The binder covers a patch of a DUF1093 domain-containing protein from Enterococcus, made up of a loop that mixes hydrophobic and acidic side chains, a stretch of β-strand surface, and the end of a helix near the C-terminus. The binder is an antibody Fv with a heavy and a light chain, each numbered sequentially as shown. Nothing here is measured: every structure is a prediction, and every effect comes from comparing modelled interfaces.

Target sequence: MKKIGAILFIGLFIVGGYTGYRYYADTYKGEKAYAQVPLEIPERKQTVDDNQKSIDGQYSLHYRLTFVKSNGKTQVMDYERTDKNPQPLEPNAYIEATISKKRIIQSPVKIDKKEIPEKAFAQLNNRKTTSDN

Starting design: VH: DVQLQESGPSLVKPSQTLSLTCSVTGDSITHSSWSWIRKFPGNRLEYMGFVYNDELKYYNPSLKSRISITRDTSKNQYYLDLNSVTTEDTATYYCANLLSSYWGQGTLVTVSA VL: DIVLTQSPATLSVTPGNSVSLSCRASQSILDFLHWYQQKSHESPRLLIKYASELMSGIPSRFSGSGSGTDFTLSINSVETEDFGMYFCQQSDYFPRTFGGGTKLEIK

Co-folded model of the target and the binder:
Amino acid sequence: MKKIGAILFIGLFIVGGYTGYRYYADTYKGEKAYAQVPLEIPERKQTVDDNQKSIDGQYSLHYRLTFVKSNGKTQVMDYERTDKNPQPLEPNAYIEATISKKRIIQSPVKIDKKEIPEKAFAQLNNRKTTSDN
Amino acid sequence: DVQLQESGPSLVKPSQTLSLTCSVTGDSITHSSWSWIRKFPGNRLEYMGFVYNDELKYYNPSLKSRISITRDTSKNQYYLDLNSVTTEDTATYYCANLLSSYWGQGTLVTVSA
Amino acid sequence: DIVLTQSPATLSVTPGNSVSLSCRASQSILDFLHWYQQKSHESPRLLIKYASELMSGIPSRFSGSGSGTDFTLSINSVETEDFGMYFCQQSDYFPRTFGGGTKLEIK
Repeated sequence: MKKIGAILFIGLFIVGGYTGYRYYADTYKGEKAYAQVPLEIPERKQTVDDNQKSIDGQYSLHYRLTFVKSNGKTQVMDYERTDKNPQPLEPNAYIEATISKKRIIQSPVKIDKKEIPEKAFAQLNNRKTTSDN
Repeated sequence: DVQLQESGPSLVKPSQTLSLTCSVTGDSITHSSWSWIRKFPGNRLEYMGFVYNDELKYYNPSLKSRISITRDTSKNQYYLDLNSVTTEDTATYYCANLLSSYWGQGTLVTVSA
Repeated sequence: DIVLTQSPATLSVTPGNSVSLSCRASQSILDFLHWYQQKSHESPRLLIKYASELMSGIPSRFSGSGSGTDFTLSINSVETEDFGMYFCQQSDYFPRTFGGGTKLEIK
């Protein structure tokens, strides 16, 4: 009886630890991913709070970015730049971010295309070449 | 609230330049990219291009050598110039912002001798 | 250029019934597909962005779905104010392109 209770307790502890690790990894453990900034500058909108009320003197630029991970897989993510006078990302620039399954962990920064892993860069270029009709 | 309004001639002769103005109120044109879109008879829509500033603009390849889109930030206006027009350029011309969430009212331009 | 094929070209419906409008892309555009409505003598109005995101002020009877190449605009319980032209537009590739439109008319 005591040995069975200890085995069940150890089993529950292991499941709890794994579940906690998965939540942490899915939310906070990120990987590098790469995108090319869209040509068009997004419209500047006044920032709203959680209740959809405008925040005075604060504006947002909303980007929908297609990130490509080192293995070539894509992940579309929303990215918002908020400030009193938000500056757009440089159009056509290559950017690097750290992303998880759920969120952008480290904000995008401009990088040189030579720093992009070959698989990711090939996928970014493949999307451009497949736009021909 | 942002409002756009097209202005310009409604009749242009073949081989001439079609010139239109979009007047923007409610925001500065320096805050985003601004587009021209046209609708042909028969309900076909064509994205013509956009301007952000003198160094960042894009023109549909179908129009590349004929089109120019410019802006004047002091007047809060941007412009379409389409050279060497033919009757095939007869359309309703719209100005619009990026995702085209704000549209002008549209202006019909007829190209006819 | 990305070709967007809308079907049907014309859709006749009695008010109160529900409809679905189709837009098919010639290649994957992920979710970069937007829906516009244009009534007679009006400018186009953006209804849905990014396949499924309903714009503020648009009635909840409108909804969008799909990704990749196949997209659907659904109107639950069509009202008389909904009649007009509907266009899809893609923004994944330049140039941006529009579908040929679907005319929604009273039966």

Binder residues are marked heavy or light, and unmarked residues belong to the target. The heavy chain lies along the loop from L39 to R44. The light chain shares L39 and E40 with it, and also covers the strand residues R64 and T66 and the helix residue R127. Each round mutates the template, meaning the best design so far, and is judged against it.

Round 1 combines heavy S33R with light Y50Q, and the variant is expected to be a much weaker binder. In the template, heavy S33 in CDR-H1 forms a hydrogen bond with the backbone of I41, while light Y50 in CDR-L2 rests against R64. The variant has no reliable placement on the target. Arginine may be too long for a site so close to the target backbone, and glutamine lacks a ring to lay against R64, but the two effects cannot be separated.

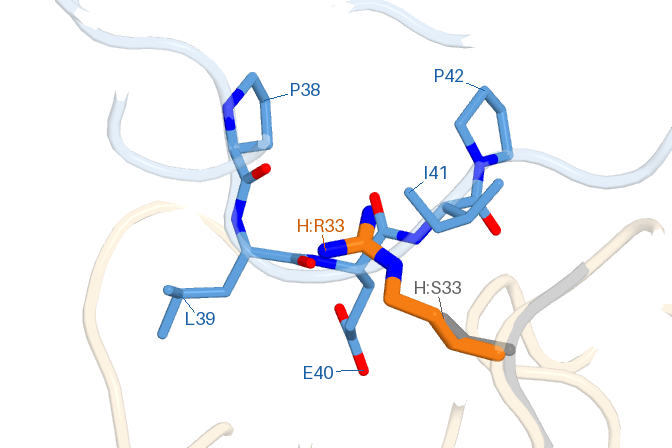
Heavy S33R overlaid on the template pose near P38 to P42, with the old side chain in gray, the new one in orange and target residues in blue. In every panel, a dashed line is a polar contact in that particular model; some don't hold up in repeat predictions, and the text doesn't count them.

Round 2 introduces heavy Y52D and light F32L, for which much weaker binding is predicted. Heavy Y52 in CDR-H2 normally covers I41, and light F32 in CDR-L1 lies against R64. With both rings gone, the binding mode becomes uncertain. Aspartate is a poor partner for isoleucine and leucine offers arginine no flat face, so either mutation could be responsible.

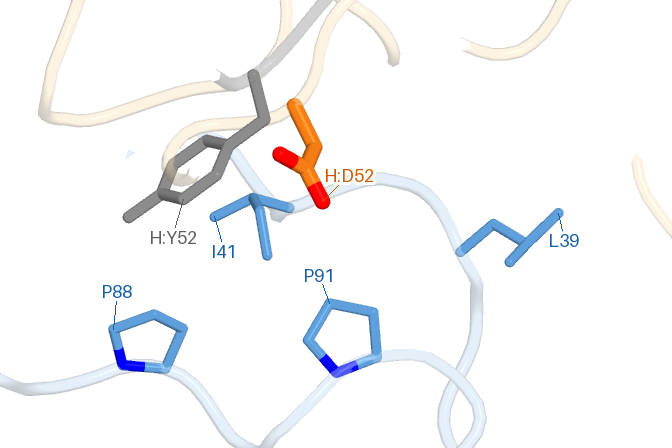
Heavy Y52D overlaid on the template pose, with L39, I41, P88 and P91.

In round 3, light D31W alone gives what is expected to be a far weaker binder. The CDR-L1 aspartate forms a salt bridge with R64, and the tryptophan variant cannot be placed with confidence. The likely cost is the lost charge pairing, perhaps compounded by fitting a bulky ring against the strands.

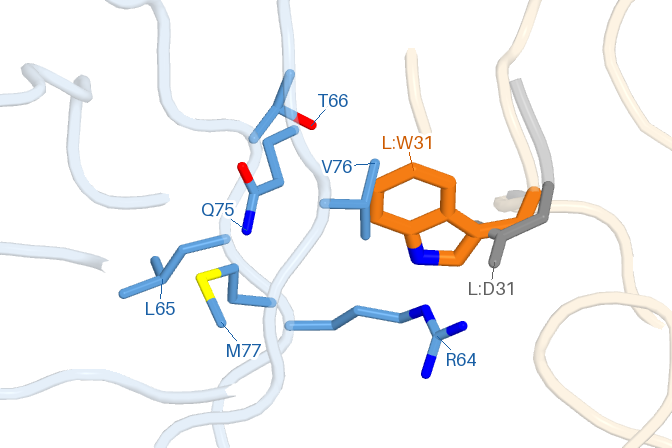
Light D31W overlaid on the template pose, with R64, L65, T66, Q75, V76 and M77.

Round 4 makes heavy S101T, which leaves predicted binding essentially unchanged, and the template stays. The CDR-H3 serine donates a hydrogen bond to E43, whereas the threonine keeps up no consistent contact with the target. That bond therefore appears to contribute little.

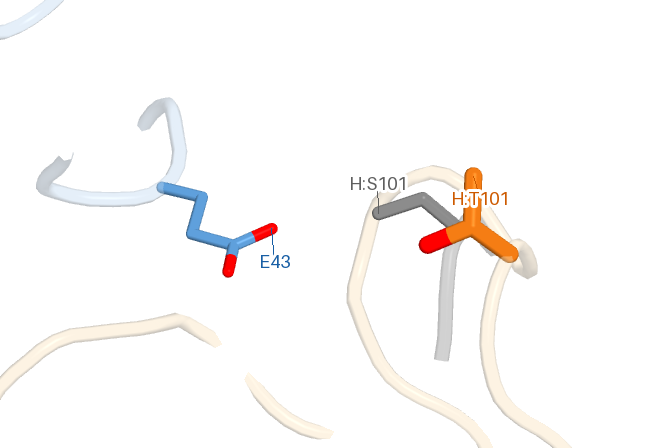
Heavy S101T shown with E43.

Round 5 pairs heavy S33D with light F32Y, and the result is expected to be a weaker binder. The Fv adopts a different pose. Heavy D33 touches I41 without the backbone hydrogen bond that serine makes, and light Y32 leaves R64 and only grazes P38 and R127. Aspartate has no hydroxyl to donate and brings a negative charge toward an acidic loop, which may be unfavorable. Because the whole binder moves, neither mutation can be singled out.

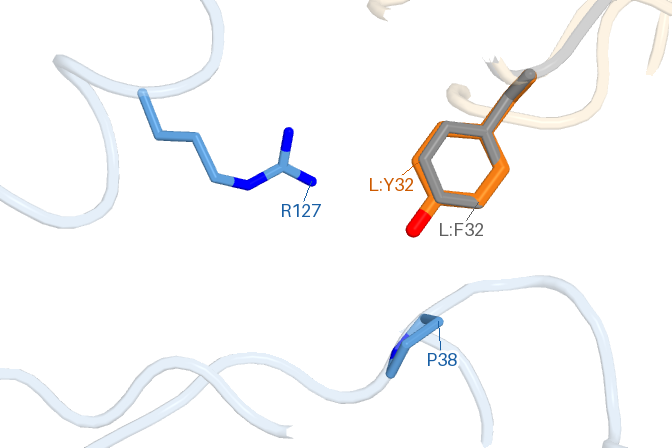
Light F32Y with P38 and R127, the old binder overlaid on the new pose.

With heavy S33G in round 6, predicted binding falls sharply. Glycine removes the hydroxyl that reaches the I41 backbone, and no well-defined complex emerges. This single mutation shows that the serine matters in its own right. Since glycine adds no bulk, the loss of the hydrogen bond is a plausible explanation that also fits the arginine and aspartate variants, although extra loop flexibility could contribute here.

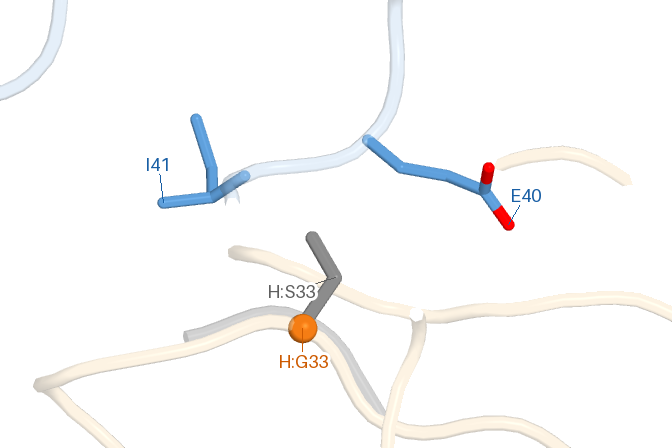
Heavy S33G overlaid on the template pose, with E40 and I41.

Round 7 joins heavy S33R to heavy L56G and is expected to yield a much weaker binder. The mutations take away the hydrogen bond to I41 and the CDR-H2 leucine that sits against P91, leaving the position of the Fv unresolved. Replacing heavy S33 may be enough to account for this, so the round says little about heavy position 56.

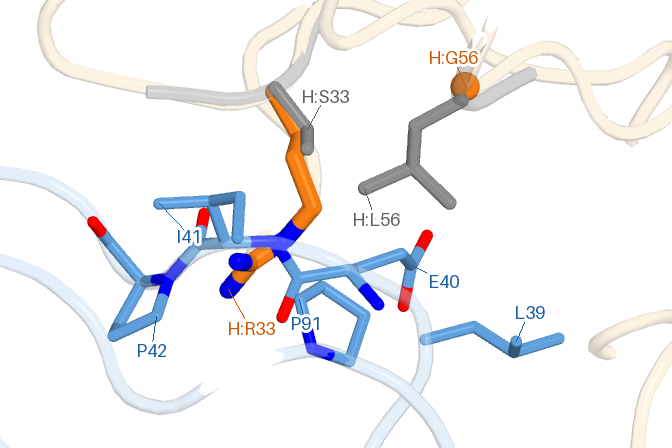
Heavy S33R and heavy L56G overlaid on the template pose, with L39 to P42 and P91.

Heavy F50K, the mutation of round 8, is expected to make the Fv a weaker binder. The CDR-H2 phenylalanine spans L39 and E40. Lysine stays against E40 and forms a salt bridge with it, but gives up L39, and the pose shifts. Light F94 gains a contact with D132, while heavy N97 loses its hydrogen bond to E43 and heavy L98 comes away from E40. The new charge pair apparently does not repay the lost packing, perhaps because light R96 already supplies E40 with a positive partner.

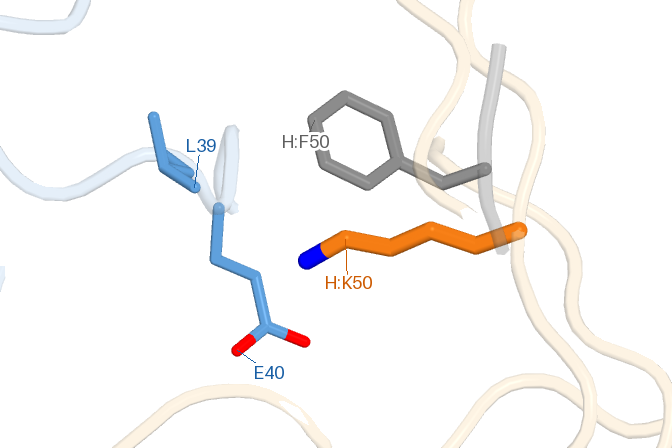
Heavy F50K shown with L39 and E40.

Round 9 tests light F32M, and a far weaker binder is predicted. The phenylalanine contact with R64 gives way to an uncertain binding mode, even though methionine is hydrophobic and of similar size. This suggests that the flat ring itself is what suits the arginine. Tyrosine also has a ring, but it appears only alongside heavy S33D, so its own effect is unknown.

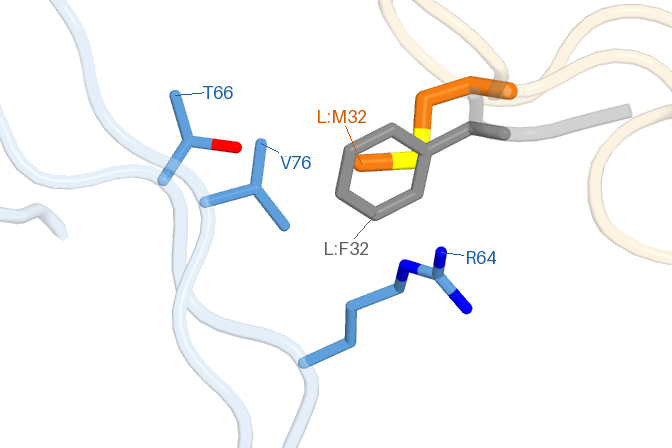
Light F32M shown with R64, T66 and V76.

In round 10, heavy Y52F and heavy L98G together are expected to weaken binding greatly. The template has heavy Y52 against I41 and heavy L98, in CDR-H3, against E40 and P42. The variant does not settle into a dependable pose. Phenylalanine drops only a hydroxyl whereas glycine drops an entire side chain, which makes the leucine the more obvious suspect, but no variant isolates it.

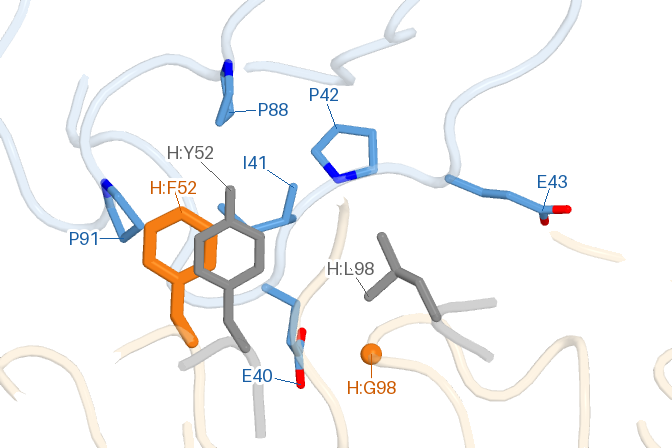
Heavy Y52F and heavy L98G shown with E40 to E43, P88 and P91.

Round 11 brings heavy Y52I and light L30W, a combination expected to be a much weaker binder. Both alter existing packing, that of heavy Y52 with I41 and that of the CDR-L1 leucine with T66 and R127, and the modelled complex is again unreliable. Isoleucine may not reach as far as tyrosine, and tryptophan may crowd the space between strand and helix. Every mutation of heavy Y52 has come with a partner, so its importance remains an inference.

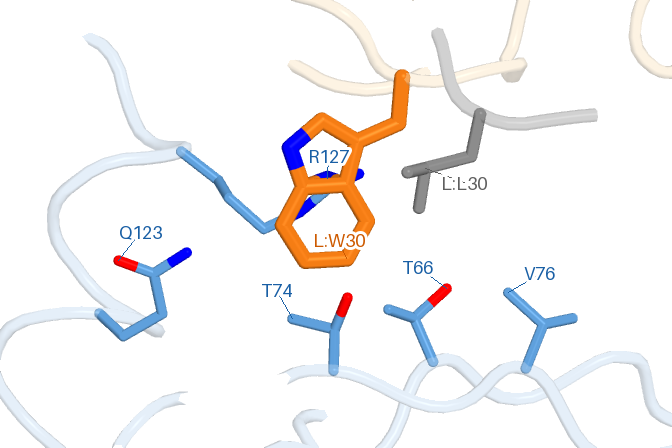
Light L30W shown with T66, T74, V76, Q123 and R127.

Round 12 combines heavy L56N with light Y93L, and the variant is expected to be a stronger binder. At heavy position 56, the leucine contact with P91 fades to a light touch from asparagine. In CDR-L3, light L93 keeps the tyrosine's contact with R127 and extends it to K128. Leucine may fit well against the aliphatic stems of these basic residues, but the gain belongs to the pair. Both mutations enter the template.

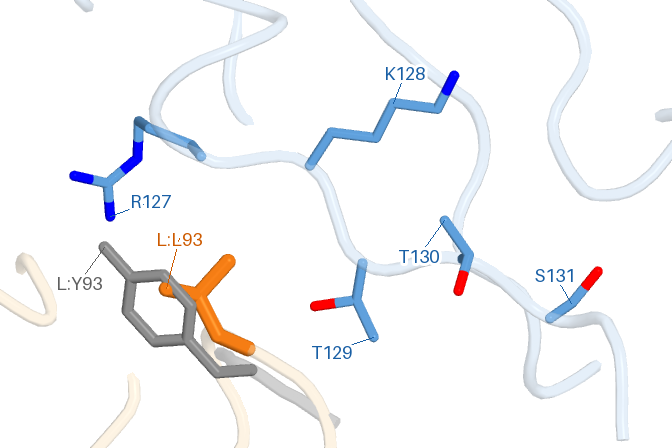
Light Y93L shown with R127, K128, T129, T130 and S131.

Round 13 adds light F94H, and stronger binding is predicted. The CDR-L3 phenylalanine leans on L39, whereas histidine forms a hydrogen bond with E40. A ring that carries a donor plausibly suits this boundary between a hydrophobic and an acidic residue. Unlike heavy F50K, it offers E40 a partner while leaving heavy F50 to cover L39. The mutation is carried forward.

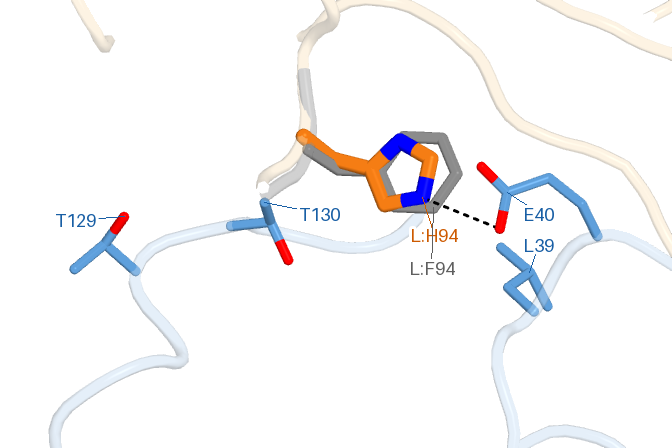
Light F94H shown with L39, E40, T129 and T130.

Round 14 applies heavy N56L and light S28P, giving what is expected to be a far weaker binder. In the current template, heavy N56 forms a hydrogen bond with the backbone of L39, and light S28 just brushes R127. The variant has no trustworthy pose. Leucine cannot make that bond, yet the starting design accommodates it, so the contacts do not fully explain the size of the drop. Proline may also distort CDR-L1, which carries light L30, D31 and F32.

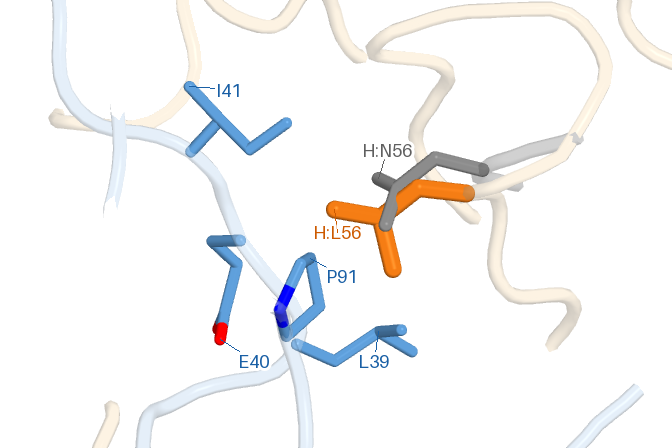
Heavy N56L overlaid on the template pose, with L39, E40, I41 and P91.

The best design is the template from round 13, carrying heavy L56N, light Y93L and light F94H. It is expected to be a much stronger binder than the starting design, and its interface is modelled with confidence.

Final design: VH: DVQLQESGPSLVKPSQTLSLTCSVTGDSITHSSWSWIRKFPGNRLEYMGFVYNDENKYYNPSLKSRISITRDTSKNQYYLDLNSVTTEDTATYYCANLLSSYWGQGTLVTVSA VL: DIVLTQSPATLSVTPGNSVSLSCRASQSILDFLHWYQQKSHESPRLLIKYASELMSGIPSRFSGSGSGTDFTLSINSVETEDFGMYFCQQSDLHPRTFGGGTKLEIK

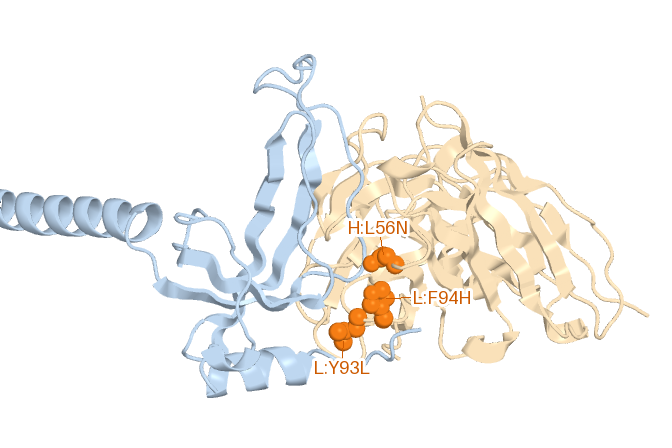
The final complex, with the target in pale blue, the binder in pale orange and side chains that differ from the start as orange spheres.

The predictions favor a binder that meets the L39 to R44 loop with both packing and hydrogen bonds. Heavy F50, Y52, Y58 and L98 provide aromatic or aliphatic cover for L39, E40 and I41, and heavy H31 engages R44. The small polar side chains of heavy S33 and N56 reach the loop backbone, while E40 takes a salt bridge from light R96 and a hydrogen bond from light H94. The target's arginines are best met by acids and packing together: light D31, E53, F32 and Y50 around R64, and light D92 and L30 at R127, with that leucine also covering T66 and V76.

Single mutations give the clearest support for serine at heavy 33, phenylalanine at heavy 50 and light 32, aspartate at light 31 and histidine at light 94. Asparagine at heavy 56 and leucine at light 93 are supported only as a pair, and heavy 101 accepts serine or threonine. The predictions argue against removing the hydroxyl that reaches I41, stripping charge or ring contacts from around R64, and trading the heavy F50 cover on L39 for another salt bridge to E40.